Mutations in a nanobody directed at an S1 motif domain-containing protein

The starting design is a 122-residue nanobody modelled with all three CDR loops against an S1 motif domain-containing protein from Actinomycetes. Every structure and outcome described here is computed, and none comes from a binding measurement.

Target sequence: MSDLTPRRVRGTVTRHEPYGFYVDFGEKAEGVVVVTMVAQDSSESNPPFPAVGAVIDAVLLGYTEIGGEPRLSVRPQDFESLDE

Starting nanobody: EVQLQASGGGLVQAGGSLRLSCAASGSDYHMVIAAWYRQSPGKERELVAKSIRGVTTYADSVKGRFTISNDAAKNTVDLQMNSLKPEDTAVYYCNARWVRDTPRGIHLLNVWGQGTQVTVSS

Folding the sequences together gives this model.
Amino acid sequence: MSDLTPRRVRGTVTRHEPYGFYVDFGEKAEGVVVVTMVAQDSSESNPPFPAVGAVIDAVLLGYTEIGGEPRLSVRPQDFESLDE
Amino acid sequence: EVQLQASGGGLVQAGGSLRLSCAASGSDYHMVIAAWYRQSPGKERELVAKSIRGVTTYADSVKGRFTISNDAAKNTVDLQMNSLKPEDTAVYYCNARWVRDTPRGIHLLNVWGQGTQVTVSS
């Protein structure tokens, strides 16, 4: 159902929403980076989103339970956890 | 759940200033849109100021005089009102939209505060 091991992915930002941004990283469904998954300090009010069309690295945290939609992060600490 | 509590209204003379504040309870949600609306007796509720991730818009009648701000860490939405005019007299309402990321998916909330009266005397 879902891959429980976080891993690095690379993809293209496809759209912005007030709550986050979407990334096409080659899977059937786009993943979402929620606004709290952008800056190291998740309480940051308005962290900048990468521009639509930008190619970025992200961490695939897993998939939603029902729809199987990819959950992504670009927080520095989530990248650091992969290196451990 | 999230609730919004507005404060800071009152009576002020024309030309004066007031600061409205709206505080949220709840720690699991992140504010992504903040807004202030107002309603005078017999009129429709109108948008005064809105912030979408820090990008602000204002009603023409308040531009240059009012400033909206929000602090996601404190869960507050403020409206600084300067150079007040009698036509600014109204009940002011805050509105916020929030997000929470969960394993089941994204949860979005739209919450309104109770109104606070602002009266500007000439």
């Amino acid at each position: 159902m879902s891959d429980l091991t976080p891993r690095r992915v690379r993809g293209t930002v496809t759209r912005h929403e007030p709550y986050g941004f979407y990334v096409d990283f080659g899977e059937k469904a786009e993943g979402v980076v929620v606004v709290t998954m952008v800056a190291q300090d998740s309480s940051e009010s308005n962290p900048p989103f990468p521009a639509v069309g930008a190619v970025i690295d992200a961490v695939l945290l897993g998939y939603t339970e029902i729809g199987g939609e990819p959950r992504l992060s670009v927080r520095p600490q989530d990248f650091e956890s992969l290196d451990e | 759940e999230v609730q919004l509590q507005a404060s800071g209204g009152g009576l002020v003379q024309a030309g004066g200033s007031l600061r409205l504040s709206c505080a949220a309870s709840g720690s699991d949600y992140h504010m992504v849109i903040a807004a202030w609306y107002r309603q005078s007796p017999g009129k429709e509720r109108e948008l005064v100021a809105k912030s979408i991730r820090g990008v602000t818009t204002y009603a023409d009648s308040v531009k240059g005089r009012f400033t909206i701000s929000n602090d996601a860490a404190k869960n507050t939405v403020d409206l600084q009102m300067n150079s007040l005019k009698p036509e600014d007299t109204a009940v002011y309402y805050c509105n916020a939209r929030w997000v929470r990321d969960t394993p089941r998916g994204i949860h979005l909330l739209n919450v309104w505060g109770q109104g606070t009266q602002v009266t500007v005397s000439s």

Numbering runs sequentially along each chain and follows no antibody scheme. Residues belong to the nanobody unless marked as the target's.

V32 and I33 of CDR1 join I52 and R53 of CDR2 around target P18, with V32 also touching target Y19. R53 extends to target F49 and hydrogen-bonds to the backbone of target P47. H30 lies against target V35, T36 and S45, bonding to the backbone of the last, while the backbones of G54 and framework A72 bond to target N46 and S45, respectively. In CDR3, V99, I106 and L108 surround target Y19, and V99, D101 and I106 meet target V34. I106 also reaches target V32. D101 forms a salt bridge with target R71, P103 makes a backbone hydrogen bond with target E65, and R104 rests on target I66. Each variant is built on, and compared with, the best design so far, called the current lead.

V32T, in CDR1, leaves predicted affinity about the same. Threonine has the branched shape of valine and keeps the contacts with target P18 and Y19, so this spot appears to tolerate a hydroxyl. The A72 bond to target S45 disappears at no evident cost. The starting design remains the lead.

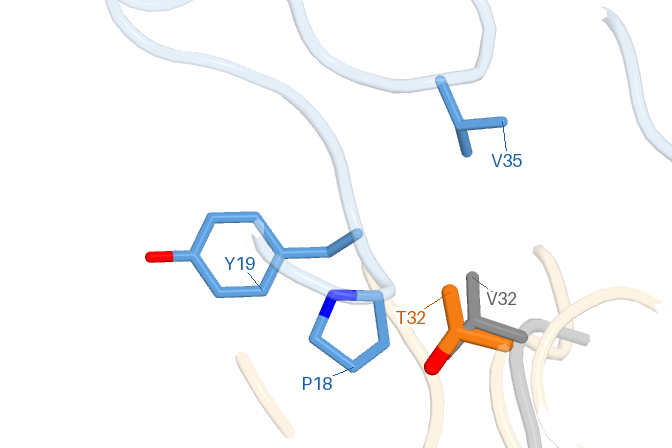
V32T beside target P18, Y19 and V35, with the old side chain in gray, the new one in orange and target residues in blue. These views use one predicted model apiece and draw its polar contacts as dashes; only those that persist from model to model count as bonds in the text.

With V55A, in CDR2, computed binding is essentially unchanged. Neither valine nor the smaller alanine makes a lasting contact with the target, although the neighbouring G54 loses its bond to target N46. The mutation is not kept.

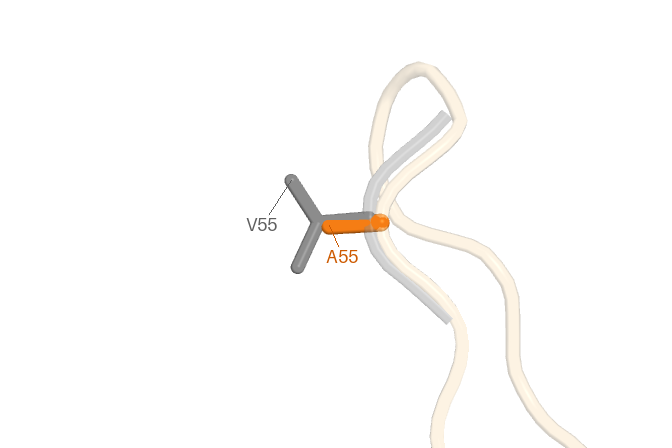
V55A, with no target residue near enough to be drawn.

R53S+D101S+I106V scores far below the lead, and no reliable bound arrangement emerges. Serine is too short to reproduce either the reach of R53 to target P47 and F49 or the charged pairing of D101 with target R71. Valine at 106 also offers less surface to target Y19, V32 and V34. Any of these changes could be responsible, and all are discarded.

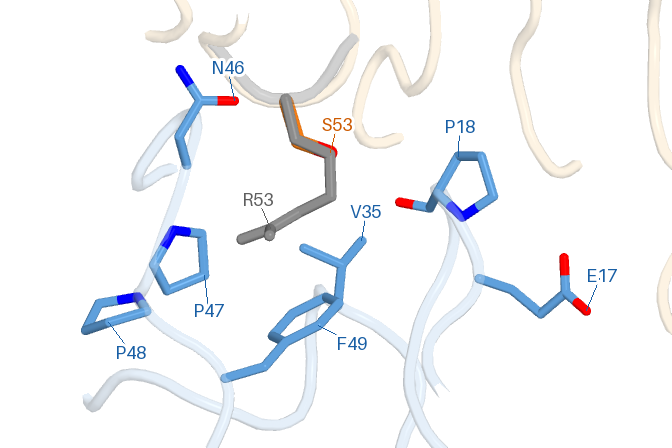
R53S laid onto the earlier design's pose, with target E17, P18, V35, N46, P47, P48 and F49.

G105R, in CDR3, increases predicted affinity. Glycine only grazed target T64, whereas arginine lies against target I66, probably using the hydrocarbon part of its long side chain. The loop also gains backbone hydrogen bonds from T102 to target R71 and from R104 to target E65, and R53 picks up target N46. The G54 and A72 bonds are lost, as is the contact of I106 with target Y19, but a better-seated CDR3 seems to outweigh them. This variant becomes the current lead.

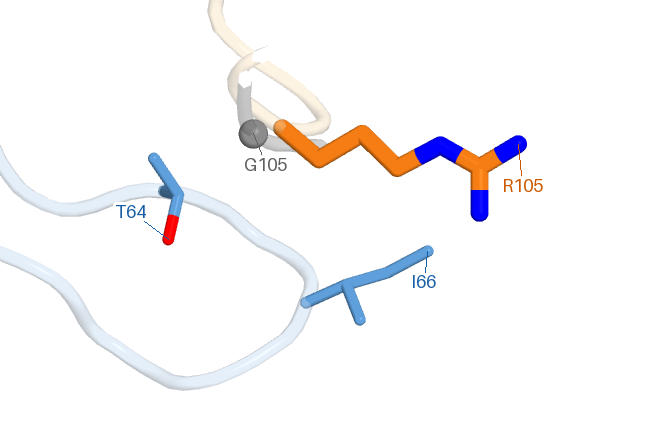
G105R with target T64 and I66.

Computed binding goes down with T102P. The backbone bond from this CDR3 position to target R71 gives way to a glancing contact, perhaps because the proline ring restricts the loop. D101 shifts from target V34 to a hydrogen bond with target T36, and I106 regains target Y19, but H30 loses its hold on target S45. T102 is retained.

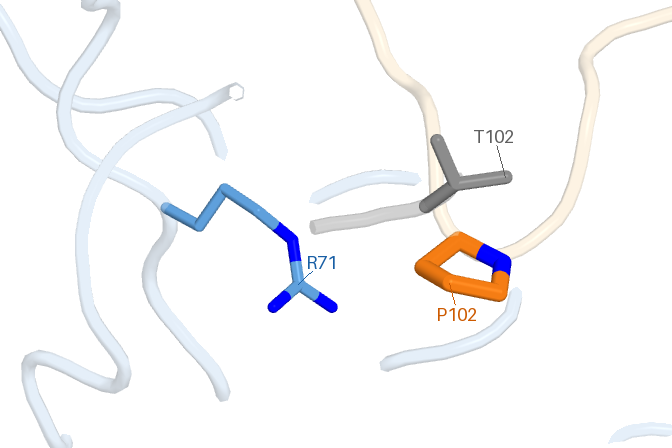
T102P with target R71.

V99S causes a large decrease in predicted affinity, leaving the complex without a dependable model. The CDR3 valine sat against target Y19 and V34, an aromatic ring and an aliphatic side chain. Serine is smaller and polar, so it probably leaves this greasy patch poorly covered. The lead keeps V99.

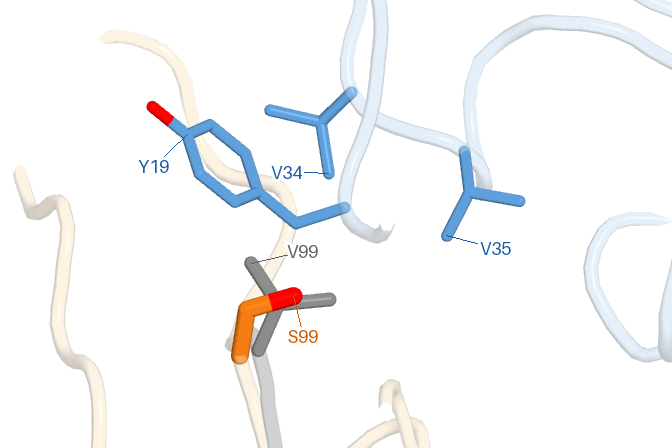
V99S laid onto the earlier design's pose, with target Y19, V34 and V35.

P103D scores well below the current lead. Proline made a backbone hydrogen bond with target E65, while aspartate only brushes target R71. The T102 bond to target R71 and the contact of R104 with target I66 also vanish. Proline may hold the tip of CDR3 in a suitable shape, and a negative charge near target E65 could be an added burden. The mutation is dropped.

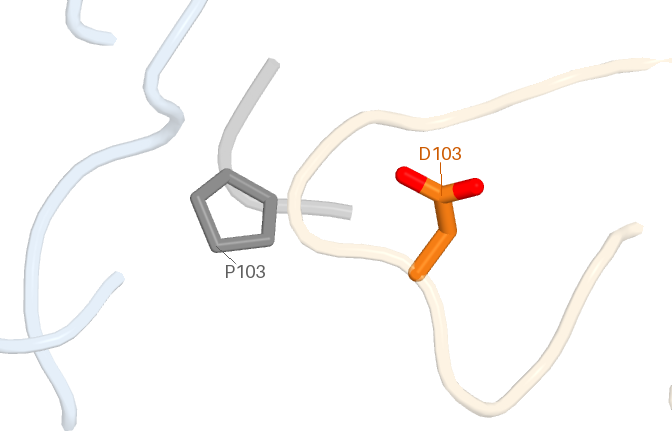
P103D, with the old binder laid onto the new pose and no target residue near enough to be drawn.

For I52F+T102I+I106L, computed binding falls steeply and the nanobody cannot be placed with confidence. The variant puts a bulky ring where I52 met target P18, removes the hydroxyl at 102 near target R71, and moves the branch point of the side chain facing target V32 and V34. Added hydrophobicity alone is evidently not enough, though the three effects cannot be separated. None is carried forward.

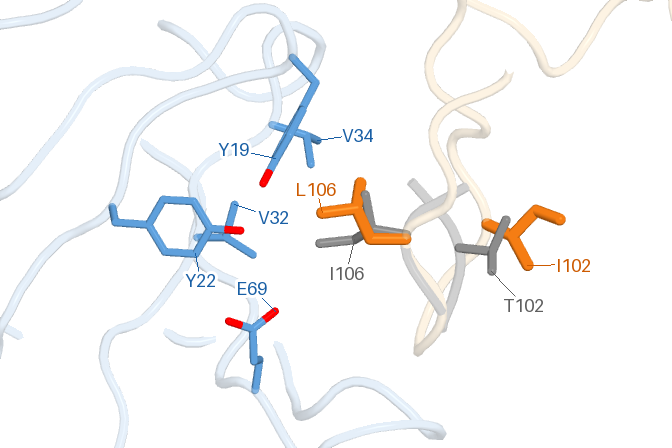
I106L and T102I with target Y19, Y22, V32, V34 and E69.

Predicted affinity decreases sharply with R53M, which also yields no trustworthy complex. In the lead, arginine touches target P18, N46 and F49 and bonds to the backbone of target P47. Methionine is similarly flexible but cannot donate that hydrogen bond, suggesting that a long nonpolar chain is insufficient here. R53 stays.

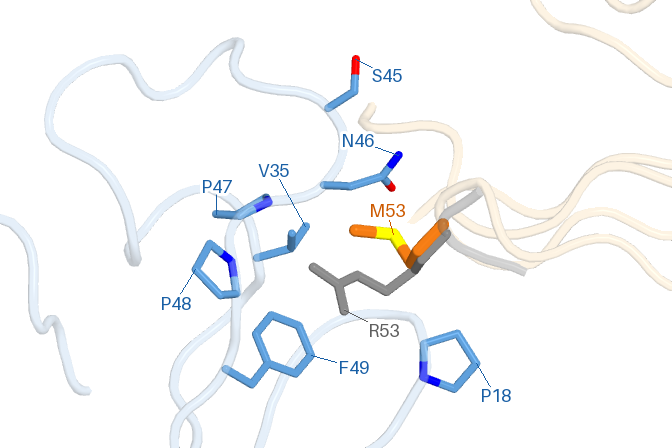
R53M laid onto the earlier design's pose, with target P18, V35, S45, N46, P47, P48 and F49.

Y29W+V32T+I33V, all in CDR1, scores above the current lead. Position 29 has no persistent target contact as either aromatic residue. T32 still meets target P18 and Y19, V33 still meets target P18, and R53 lets go of target N46. These contacts do not explain the gain. V32T was neutral alone in the starting design, but no single mutation can be credited here, and all three join G105R in the new lead.

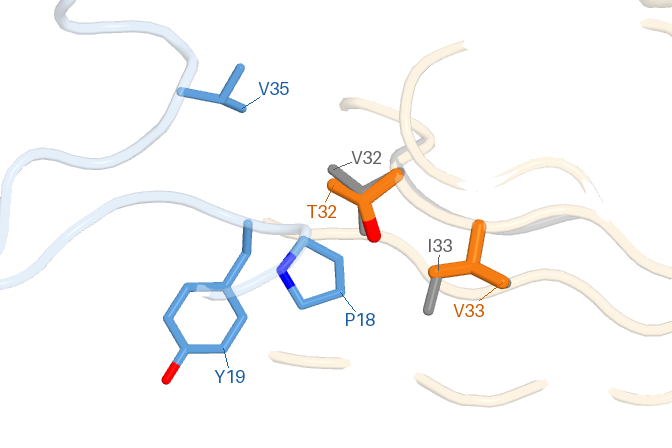
V32T and I33V with target P18, Y19 and V35.

R53K lowers computed binding. Lysine preserves the positive charge and the contact with target F49, but loses target P18 and the bond to the backbone of target P47. The longer reach and flat guanidinium group of arginine therefore seem to supply something that charge alone does not. The lead is unchanged.

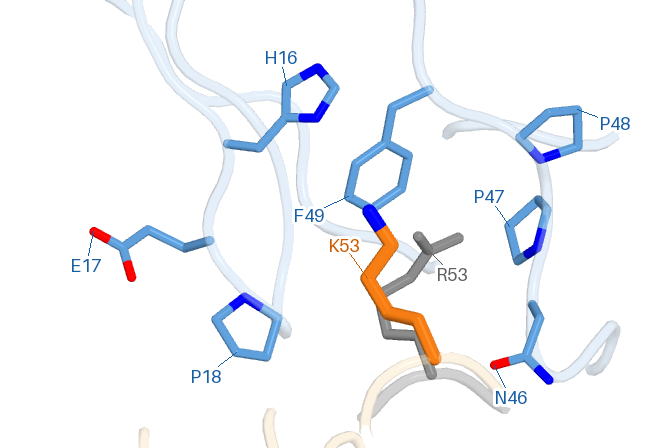
R53K with target H16, E17, P18, N46, P47, P48 and F49.

With W98F, in CDR3, predicted affinity increases. Neither ring is in steady contact with the target, so the interface offers no direct explanation. The smaller ring might help position the adjacent V99, but that is conjecture. F98 is added to the lead.

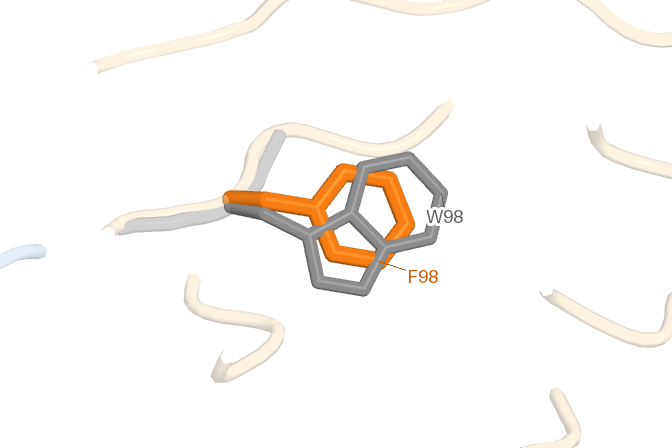
W98F, with no target residue near enough to be drawn.

T102V scores below the current lead. In this lead T102 makes only slight contact with target R71, and valine does the same, but R105 comes away from target I66. Since valine and proline both fare worse, the threonine hydroxyl may help organise the loop even with little direct contact. The mutation is not adopted.

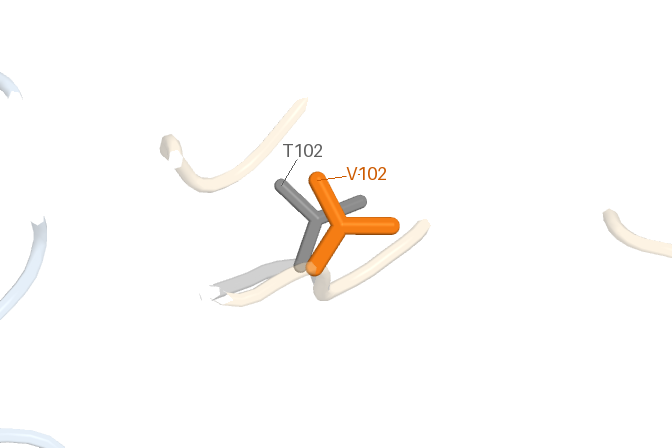
T102V, with no target residue near enough to be drawn.

Computed binding goes down substantially with D101G. Glycine gives up both the salt bridge to target R71 and the contact with target V34. Further along CDR3, P103 and R104 lose backbone bonds to target E65 and I66, respectively, and R105 leaves target I66. New contacts of R53 with target N46 and I106 with target R71 do not compensate. The aspartate appears to anchor the loop, and it is retained.

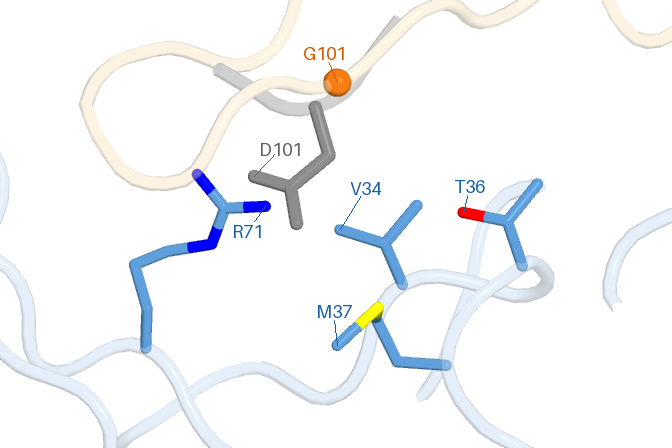
D101G with target V34, T36, M37 and R71.

R53V decreases predicted affinity. The short, branched side chain only skims target P18, N46, P47 and F49, and it cannot replace the hydrogen bond arginine made to the backbone of target P47. The lead keeps arginine.

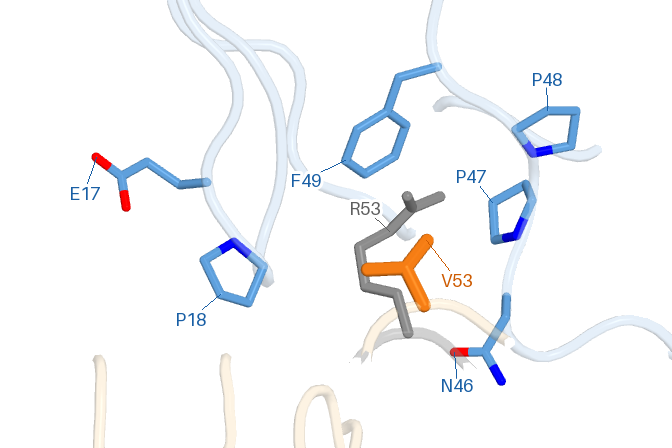
R53V with target E17, P18, N46, P47, P48 and F49.

R53F scores far below the lead. Phenylalanine keeps target P18 and F49 and adds nonpolar contacts with target V35, P47 and P48, but the hydrogen bond to target P47 is gone. H30 also separates from target S45, and I52 from target P18. The rigid ring may fill the site at its neighbours' expense, and it is not kept.

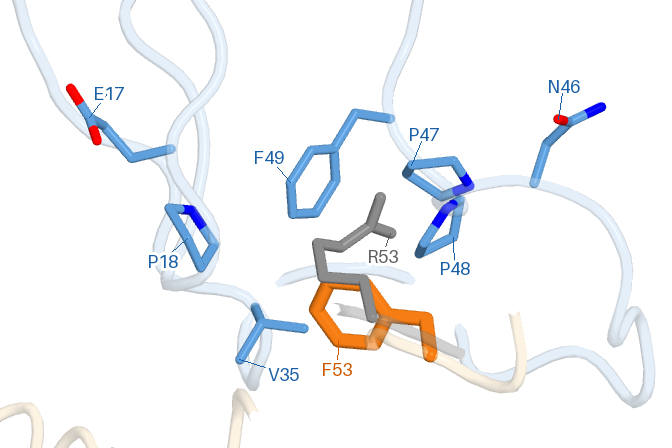
R53F with target E17, P18, V35, N46, P47, P48 and F49.

With T32G+R53N+L108N, computed binding drops heavily and no convincing pose is found. Glycine removes the side chain that touched target P18 and Y19, asparagine at 53 lacks the reach of arginine, and asparagine at 108 puts a polar group where leucine met target Y19. Each is a plausible cause, and the combination is set aside.

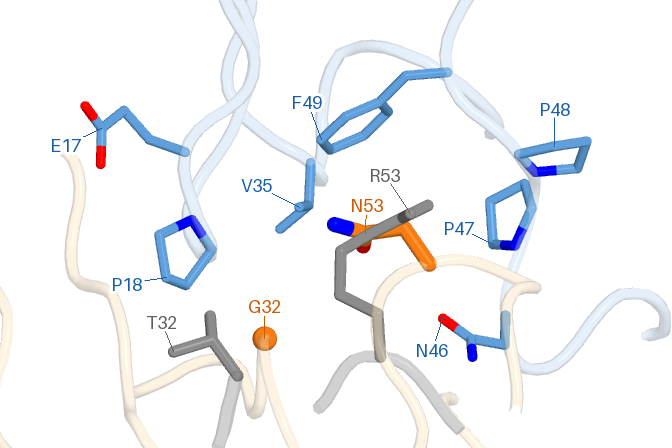
R53N and T32G with target E17, P18, V35, N46, P47, P48 and F49.

The best design overall is Y29W+V32T+I33V+W98F+G105R. Its predicted affinity is far above that of the starting design, and its interface is modelled with confidence. R104 now forms a salt bridge with target E65 and backbone bonds with target E65 and I66, while R104 and R105 both lie against target I66.

Final nanobody: EVQLQASGGGLVQAGGSLRLSCAASGSDWHMTVAAWYRQSPGKERELVAKSIRGVTTYADSVKGRFTISNDAAKNTVDLQMNSLKPEDTAVYYCNARFVRDTPRRIHLLNVWGQGTQVTVSS

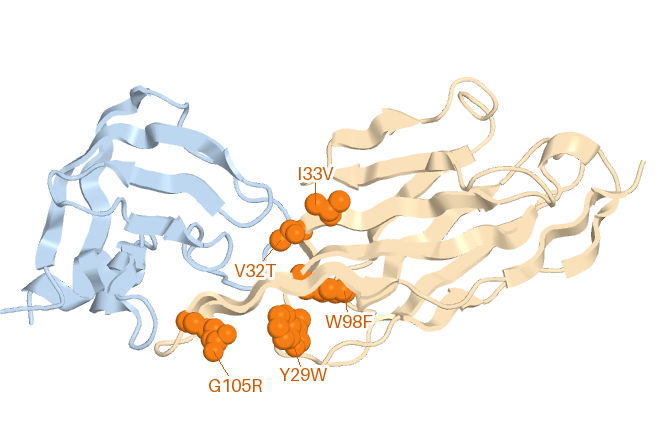
The whole final complex, with the target in pale blue, the binder in pale orange and side chains that differ from the start as orange spheres.

For this target, the predictions favor compact, largely nonpolar side chains around target P18, Y19 and V34. V99 has the clearest support, while T32, V33, I52, I106 and L108 complete the surface, with valine also acceptable at 32. H30 covers target V35, T36 and S45 but was never varied. Position 53 calls for arginine, which combines contact with target P18 and F49 with a hydrogen bond to the backbone of target P47, a pairing that no tested replacement reproduces.

In CDR3, the predictions favor an acidic D101 opposite target R71, followed by T102, P103 and arginines at 104 and 105 along target E65 and I66. They also prefer F98 and the combined CDR1 mutations, for reasons the contacts leave open. The changes to avoid are a small polar residue at 99, loss of the aspartate at 101, proline or valine at 102, aspartate at 103, and lysine or a hydrophobic substitute at 53, even one that touches more of the target.